# Shaping a minibinder for a PadR-family regulator

The starting design is a helical minibinder of 83 residues, and it has no well-defined place to sit on its target. That target is a transcription regulator PadR N-terminal domain-containing protein from Actinomycetes, possibly just one domain of it.

Target sequence: MAAQSRDTTNEAIDITTAANGSPAAVTPEEREWLDHRVESWVETYKKSMLTPIALSLVATHQPAEISTIAEAVTAATGWQITERGLYRTIKRLQDSGFLVSTAVDAPRTGAKRKLLSLTPLGASYLSGIKGSLVEVPEER

Starting binder: MSLYEKIHALLLEVYSKYVPEISDQLKIFIQYAAQLIEDKFEAGGMSDEQVLEFGRGFFDPDLPEAAEEFAEALLEIYKELMQ

Backbone model:
């Protein structure tokens, strides 16, 4: 049986600053790799969480323009969500029947503006997601 | 030319350089974006860097040159508006 390679321990010379009694320090290369892995995971988490956050903020502000929701998302999370990224999430939620928009004429120009509201299906979806969220258990 | 029309034309111009065709979905996004930017600019109170960061957000991260081109041109529109 071919045991799959473990780490490359002959390259794991301890050159780090484990001065605080921490577990064995990682190399600079391992640190860079680890930082990238964490960053990638966090981006996936943010993309997944945008759905319940957007739904919740629509529920709070409805009926509301997308611009109002965009400001609320930024205020609630501090994330640097692009306007295009938020638009795509809102569009997906509309196409799935979780949000609905109605057109309203702007008073000055007559231009159509869209106001978002949560559907009953969207409220159920939000409730289901919120009921499934967990906190990471604390280490001992 | 109205502020909306200037921004809409700029979005269309920059997207036309960087995507092979402007889909119907993209046209709708451009209309939304132009309206949102007009509303934000009429409210005022943005620094140059705030305008640049705001403008970059209307393009995918995969299109960094488009985002910067748009943001810089958008800042010039904002500066003209605030004079």
């Amino acid at each position: 049986m071919a045991a799959q390679s473990r780490d490359t321990t002959n390259e794991a010379i301890d050159i780090t600053t484990a001065a605080n009694g921490s577990p064995a320090a990682v190399t600079p290369e391992e640190r860079e790799w680890l930082d990238h892995r964490v960053e990638s995971w966090v981006e996936t988490y943010k993309k997944s969480m945008l759905t319940p956050i957007a739904l919740s903020l629509v529920a709070t502000h409805q009926p509301a323009e997308i611009s109002t929701i965009a400001e609320a998302v930024t205020a609630a999370t501090g994330w640097q969500i692009t306007e295009r990224g938020l638009y795509r999430t809102i569009k997906r939620l509309q196409d799935s029947g979780f949000l609905v928009s109605t057109a309203v004429d702007a008073p000055r120009t007559g231009a159509k503006r869209k106001l978002l509201s949560l559907t009953p299906l969207g409220a159920s979806y939000l409730s289901g997601i919120k009921g499934s969220l967990v906190e990471v258990p604390e280490e001992r | 030319m109205s502020l909306y029309e200037k921004i809409h034309a700029l979005l269309l111009e920059v997207y036309s350089k960087y995507v092979p065709e402007i889909s119907d979905q993209l046209k709708i996004f451009i209309q939304y974006a132009a309206q949102l930017i007009e509303d934000k600019f009429e409210a005022g109170g943005m620094s140059d860097e705030q305008v640049l960061e705001f403008g970059r957000g209307f393009f995918d991260p995969d299109l960094p040159e488009a985002a910067e081109e748009f943001a810089e041109a958008l800042l010039e529109i904002y500066k003209e508006l605030m004079q």

All structures and changes in binding here come from computation, not experiment. Each trial makes one or more substitutions in the current lead, the best binder so far.

## Helices 2 and 3 of the binder

What does F29->D + Y32->N + F58->Y do? The set is predicted to diminish binding and is dropped. Helix 2 trades two aromatic rings for small polar groups, and helix 3 gains a hydroxyl. Neither version docks reliably, so contacts cannot explain the result.

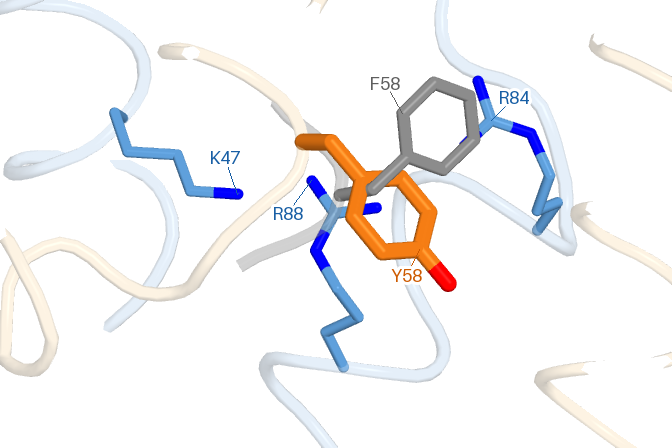
F58->Y near target K47, R84 and R88, with the old binder laid onto the new pose, the old side chain gray, the new one orange and target residues blue. In every panel, a dashed line is a polar contact in that particular model; some don't hold up in repeat predictions, and the text doesn't count them.

How does F29->H fare alone? It is predicted to be harmful, so F29 stays. Histidine offers a smaller, more polar ring, and the binder's placement remains uncertain.

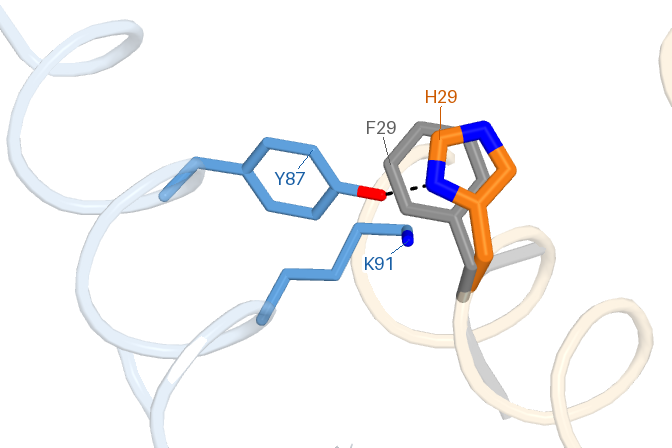
F29->H near target Y87 and K91, with the old binder laid onto the new pose.

What about D39->Y + E42->W + F54->R? The modelled interaction gets weaker, and the set is discarded. Two acids on helix 2 become aromatic and helix 3 gains a positive charge, with no dependable pose to interpret.

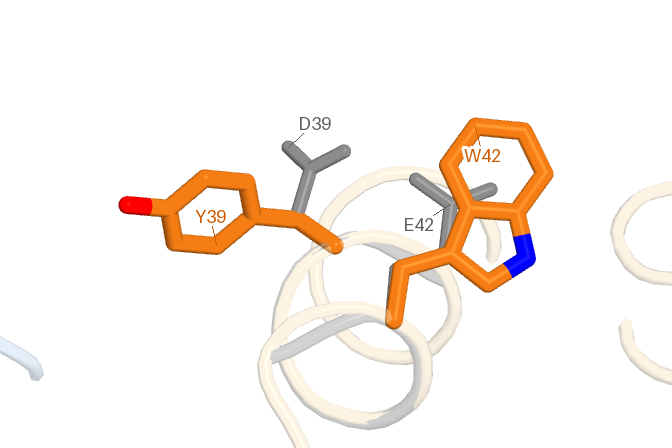
D39->Y + E42->W, with the old binder overlaid on the new pose.

Does E53->A make a difference? Removing this helix 3 charge is predicted to impair binding, so E53 remains. No settled interface shows why.

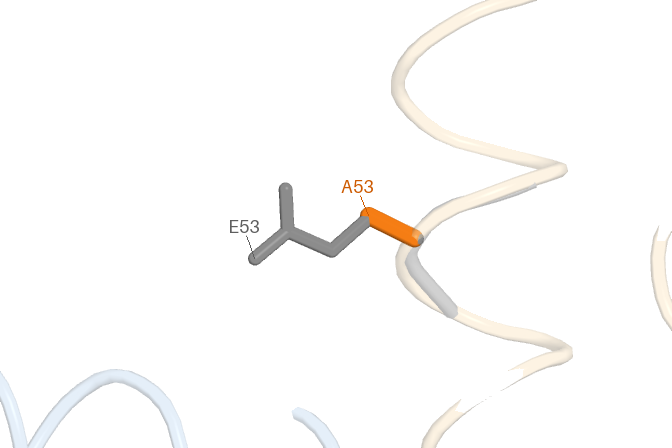
E53->A, with the old binder overlaid on the new pose.

What follows from I28->L on helix 2? It is predicted to destabilize the complex and is left behind. The side chain changes shape but stays hydrophobic, and the binder still lacks a clear site.

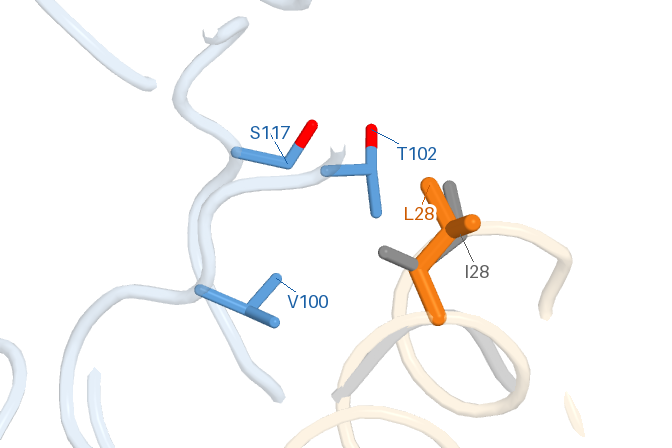
I28->L near target V100, T102 and S117, with the old binder laid onto the new pose.

And F54->M on helix 3? This is predicted to diminish binding, leaving the starting design as the current lead. A flexible side chain replaces a rigid ring, again without reliable contacts to compare.

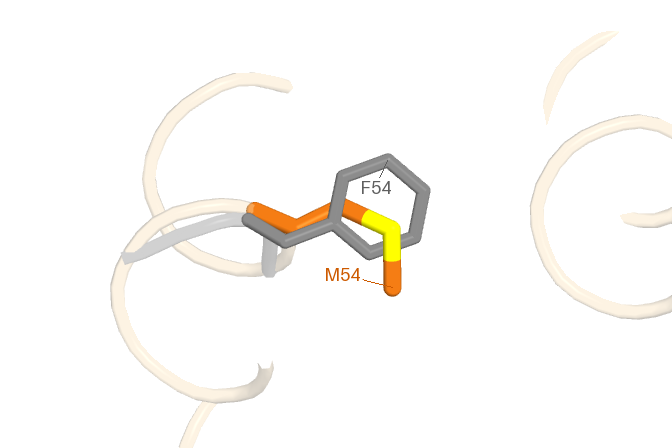
F54->M, with the old binder overlaid on the new pose.

What happens with I28->E? It is predicted to boost binding greatly, and this variant becomes the current lead. The previously unplaced binder now takes a definite pose, with E28 forming a salt bridge to target K91. Since leucine did not help here, the negative charge is probably what positions helix 2 against this basic patch.

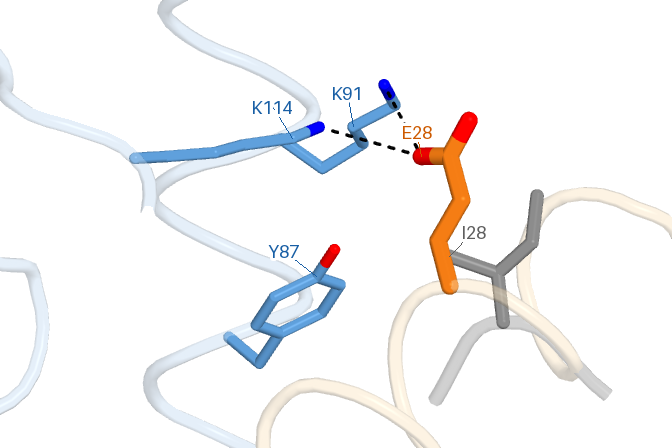
I28->E with target Y87, K91 and K114.

## Around the contact face

Does I77->L on helix 4 matter? It is predicted to be harmless but brings no gain, so it is not kept. Neither side chain holds a target contact. Elsewhere, binder Y4 leaves target A111 and binder Q35 loses its hydrogen bond to target T109, apparently at little cost.

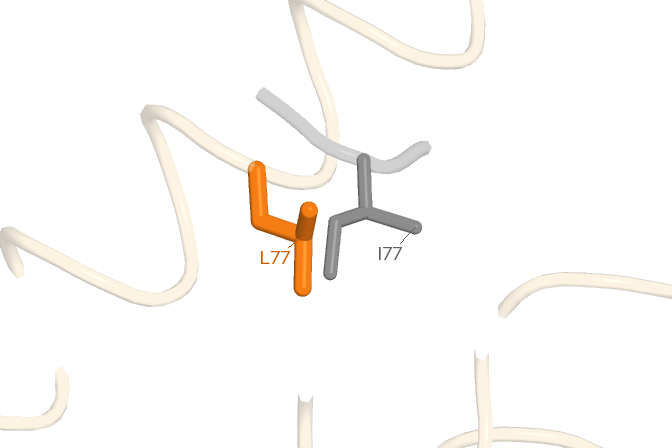
I77->L, with no target residue close enough to draw.

What does G57->R do on helix 3? The modelled interaction is essentially unchanged, and glycine stays. Both residues hydrogen-bond through their backbone to the backbone of target E83 and R84, and the long arginine side chain adds no lasting contact.

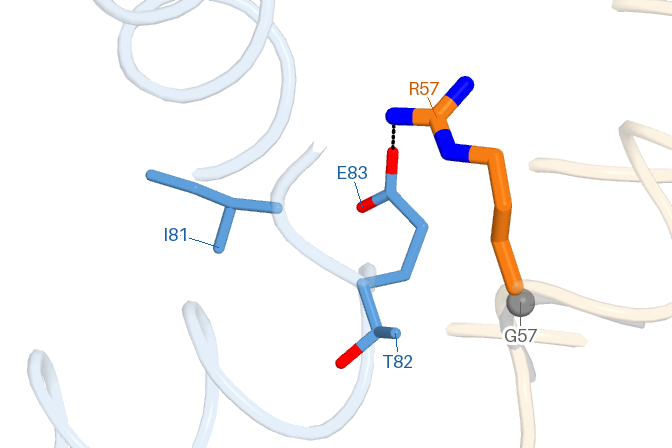
G57->R with target I81, T82 and E83.

How does Q35->N + K40->N + E53->P turn out? It is predicted to impair binding and is set aside. Binder Q35 hydrogen-bonds to target T109 and rests against R113, while the shorter asparagine does neither. Binder positions 40 and 53 lose glancing contacts with target E71 and Q80, and binder D39 loses its salt bridge to R113. Proline may also strain helix 3, but the effects cannot be separated.

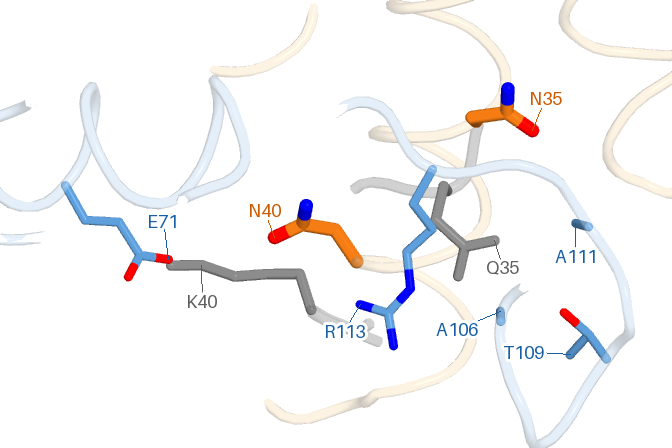
Q35->N + K40->N with target E71, A106, T109, A111 and R113.

## Facing target E83, R84 and Y87

What does F29->D do by itself in the current lead? It is predicted to destabilize the complex severely and is rejected. The F29 ring lies against target E83, R84 and Y87, whereas the aspartate variant has no clear docking position. A small charged group probably cannot replace that broad surface, and it may repel E83.

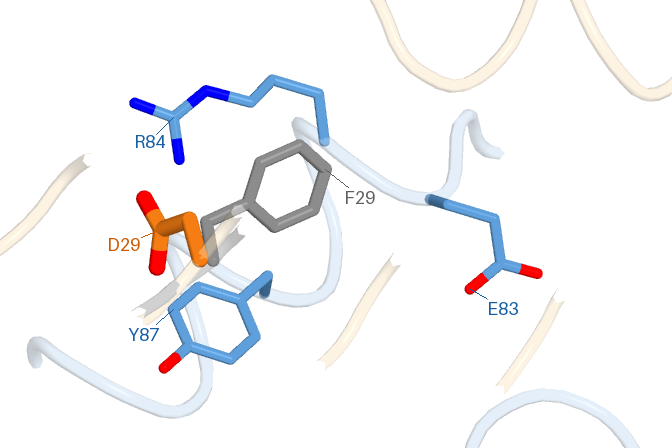
F29->D with target E83, R84 and Y87, the variant laid onto the earlier pose.

What comes of L26->Y + Y32->R + G57->E? The modelled interaction gets far weaker, so none is kept. In the current lead, L26 grazes target R84, G57 makes its backbone bonds, and Y32 nestles against target I66 and Y87 while hydrogen-bonding to E83. The variant no longer docks reliably. Losing the tyrosine is a plausible cause, though this trial does not isolate it.

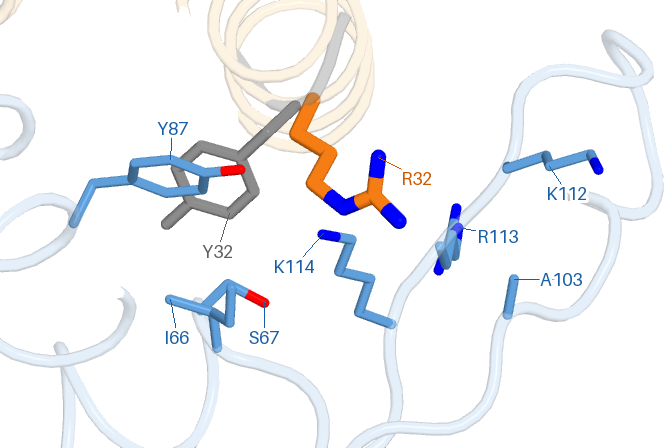
Y32->R with target residues including I66, S67, Y87 and R113, the variant laid onto the earlier pose.

How about Y4->F + Y15->E + L36->I? Together they are predicted to be harmful and are dropped. Binder E15 turns a faint contact with target R84 into a salt bridge, and binder F58 gains a backbone hydrogen bond to R84. However, position 4 loses its packing against target T109 and A111, I36 merely brushes target S67, and neither position 36 nor F29 rests on E83 any longer. The lost packing seems to outweigh the polar gains.

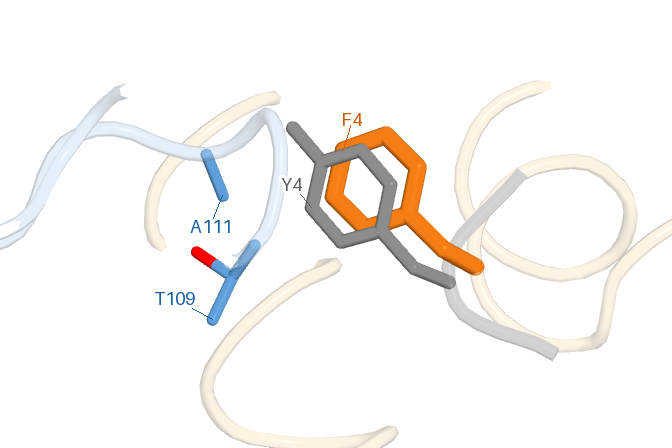
Y4->F with target T109 and A111.

What is the effect of G57->T? It is predicted to improve binding and joins E28 in the current lead. Threonine keeps the backbone bonds to target E83 and R84 and adds packing against T82 and E83. Its short, branched side chain appears to fit a space that glycine leaves empty and arginine does not use.

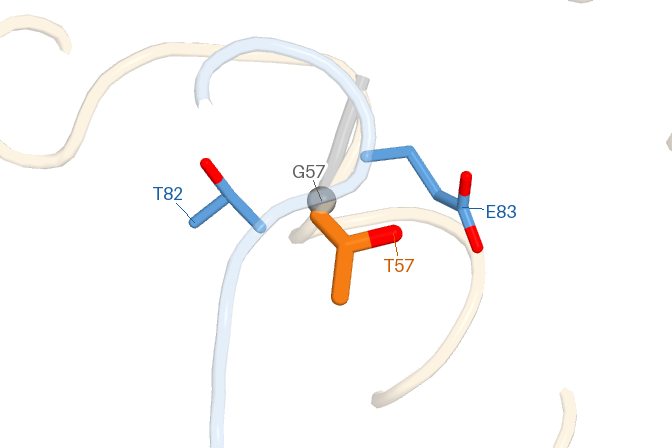
G57->T with target T82 and E83.

## Along helix 2 and at the loop after helix 3

What does Q25->E + Q35->L + L36->R do? The combination is predicted to stabilize the complex, and all three carry forward. At position 25, a hydrogen bond to target R84 becomes a salt bridge, and packing extends from target K91 to Y87. Binder L35 gives up the hydrogen bond to target T109 but lies against A106 and A111 as well as R113.

Where L36 meets only target E83, R36 also reaches S67 and E71, forming salt bridges with both glutamates. Binder K40 now pairs with E71 too. Better charge matching and added nonpolar contact may both contribute, but no single substitution can take the credit.

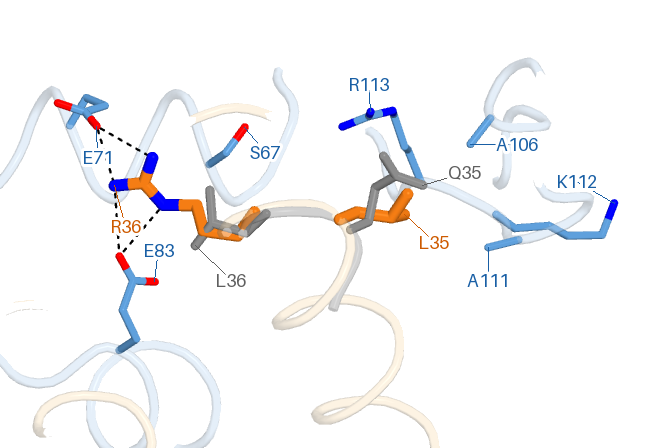
Q35->L + L36->R with target residues including S67, E71, E83, A106, A111 and R113.

How does D60->Y in the loop fare? It is predicted to diminish binding sharply, so D60 stays. Aspartate forms a salt bridge with target R88, whereas tyrosine only skims T82. Binder R36 loses its packing against target E71, K40 its salt bridge there, and T57 its packing against T82. This suggests that D60 helps hold the wider interface in register.

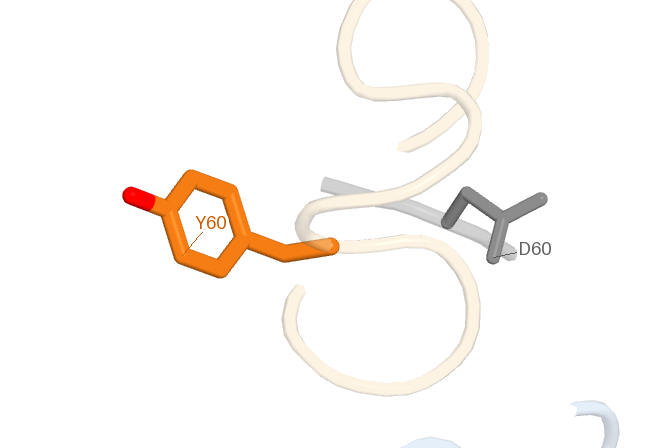
D60->Y, with the old binder overlaid on the new pose.

What does F29->D do in this version of the binder? Once more it is predicted to be very harmful and is rejected. The ring's contacts with target E83, R84 and Y87 vanish along with the defined pose, so the added salt bridges apparently cannot compensate.

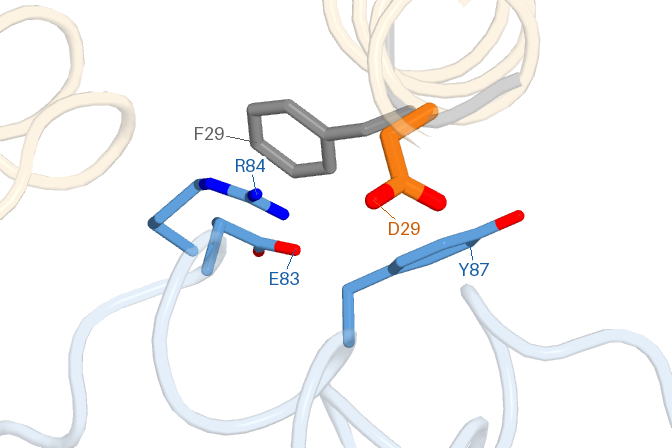
F29->D beside target E83, R84 and Y87, the variant laid onto the earlier pose.

What about Y32->L + L35->K + F54->Y? The set is predicted to impair binding greatly and is discarded. Binder L32 retains target Y87 but loses I66, S67 and the hydrogen bond to E83. Binder K35 keeps none of leucine's contacts, perhaps because target R113 repels it, and position 54 stays marginal. Binder E28 gains a hydrogen bond to Y87, but Y4 leaves target T109 and A111, and R36 stops packing against E71. The damage probably comes from position 32, position 35 or both.

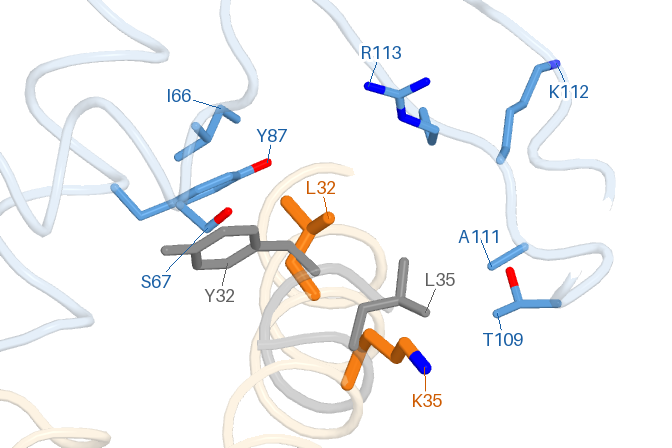
Y32->L + L35->K with target residues including I66, S67, Y87, A111 and R113.

Does E25->D change anything? Predicted binding stays about level, and E25 is retained. The shorter acid trades the salt bridge to target R84 and the packing against Y87 and K91 for a salt bridge to K91. An acid here seems able to use either basic neighbor.

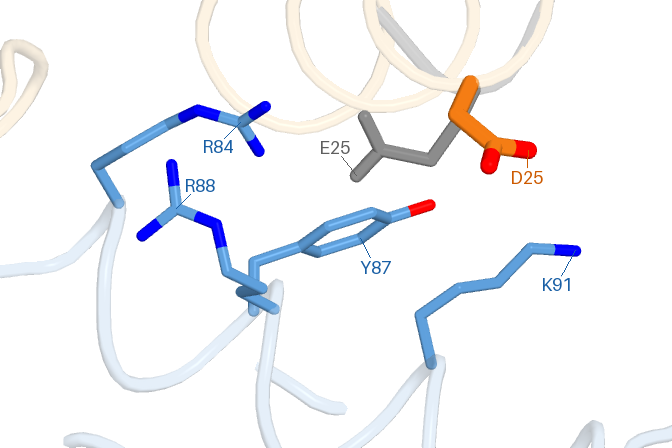
E25->D with target R84, Y87, R88 and K91.

## The whole interface

The best design carries Q25->E + I28->E + Q35->L + L36->R + G57->T. It is predicted to bind far better than the starting design, with a well-defined pose.

Final binder: MSLYEKIHALLLEVYSKYVPEISDELKEFIQYAALRIEDKFEAGGMSDEQVLEFGRTFFDPDLPEAAEEFAEALLEIYKELMQ

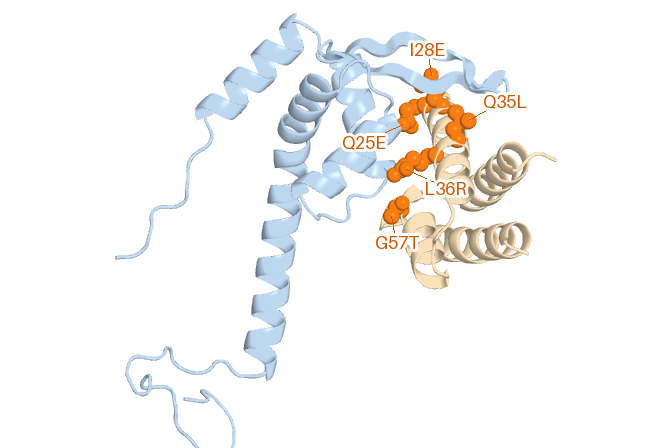
The final complex, with the target pale blue, the binder pale orange and the substituted side chains as orange spheres.

The predictions favor an aromatic center on binder helix 2, with F29 and Y32 covering the target surface around E83 and Y87. Around it they favor matched charges: acids at binder positions 25 and 28 for target R84, K91 and K114, acids at 39 and 42 for target R113 and R108, and D60 for target R88. Positive charge suits binder positions 36 and 40, which both reach target E71, with R36 also pairing with E83.

Close packing completes the modelled fit. Binder Y4 and L35 cover the region around target A111, while T57 combines backbone hydrogen bonds with a compact side chain. Single substitutions give the clearest support for E28, F29, T57 and D60. The predictions argue against a small or polar residue at 29 and against losing the acid at 60. From combined substitutions only, they also disfavor removing the ring at 32 or placing asparagine or lysine at 35.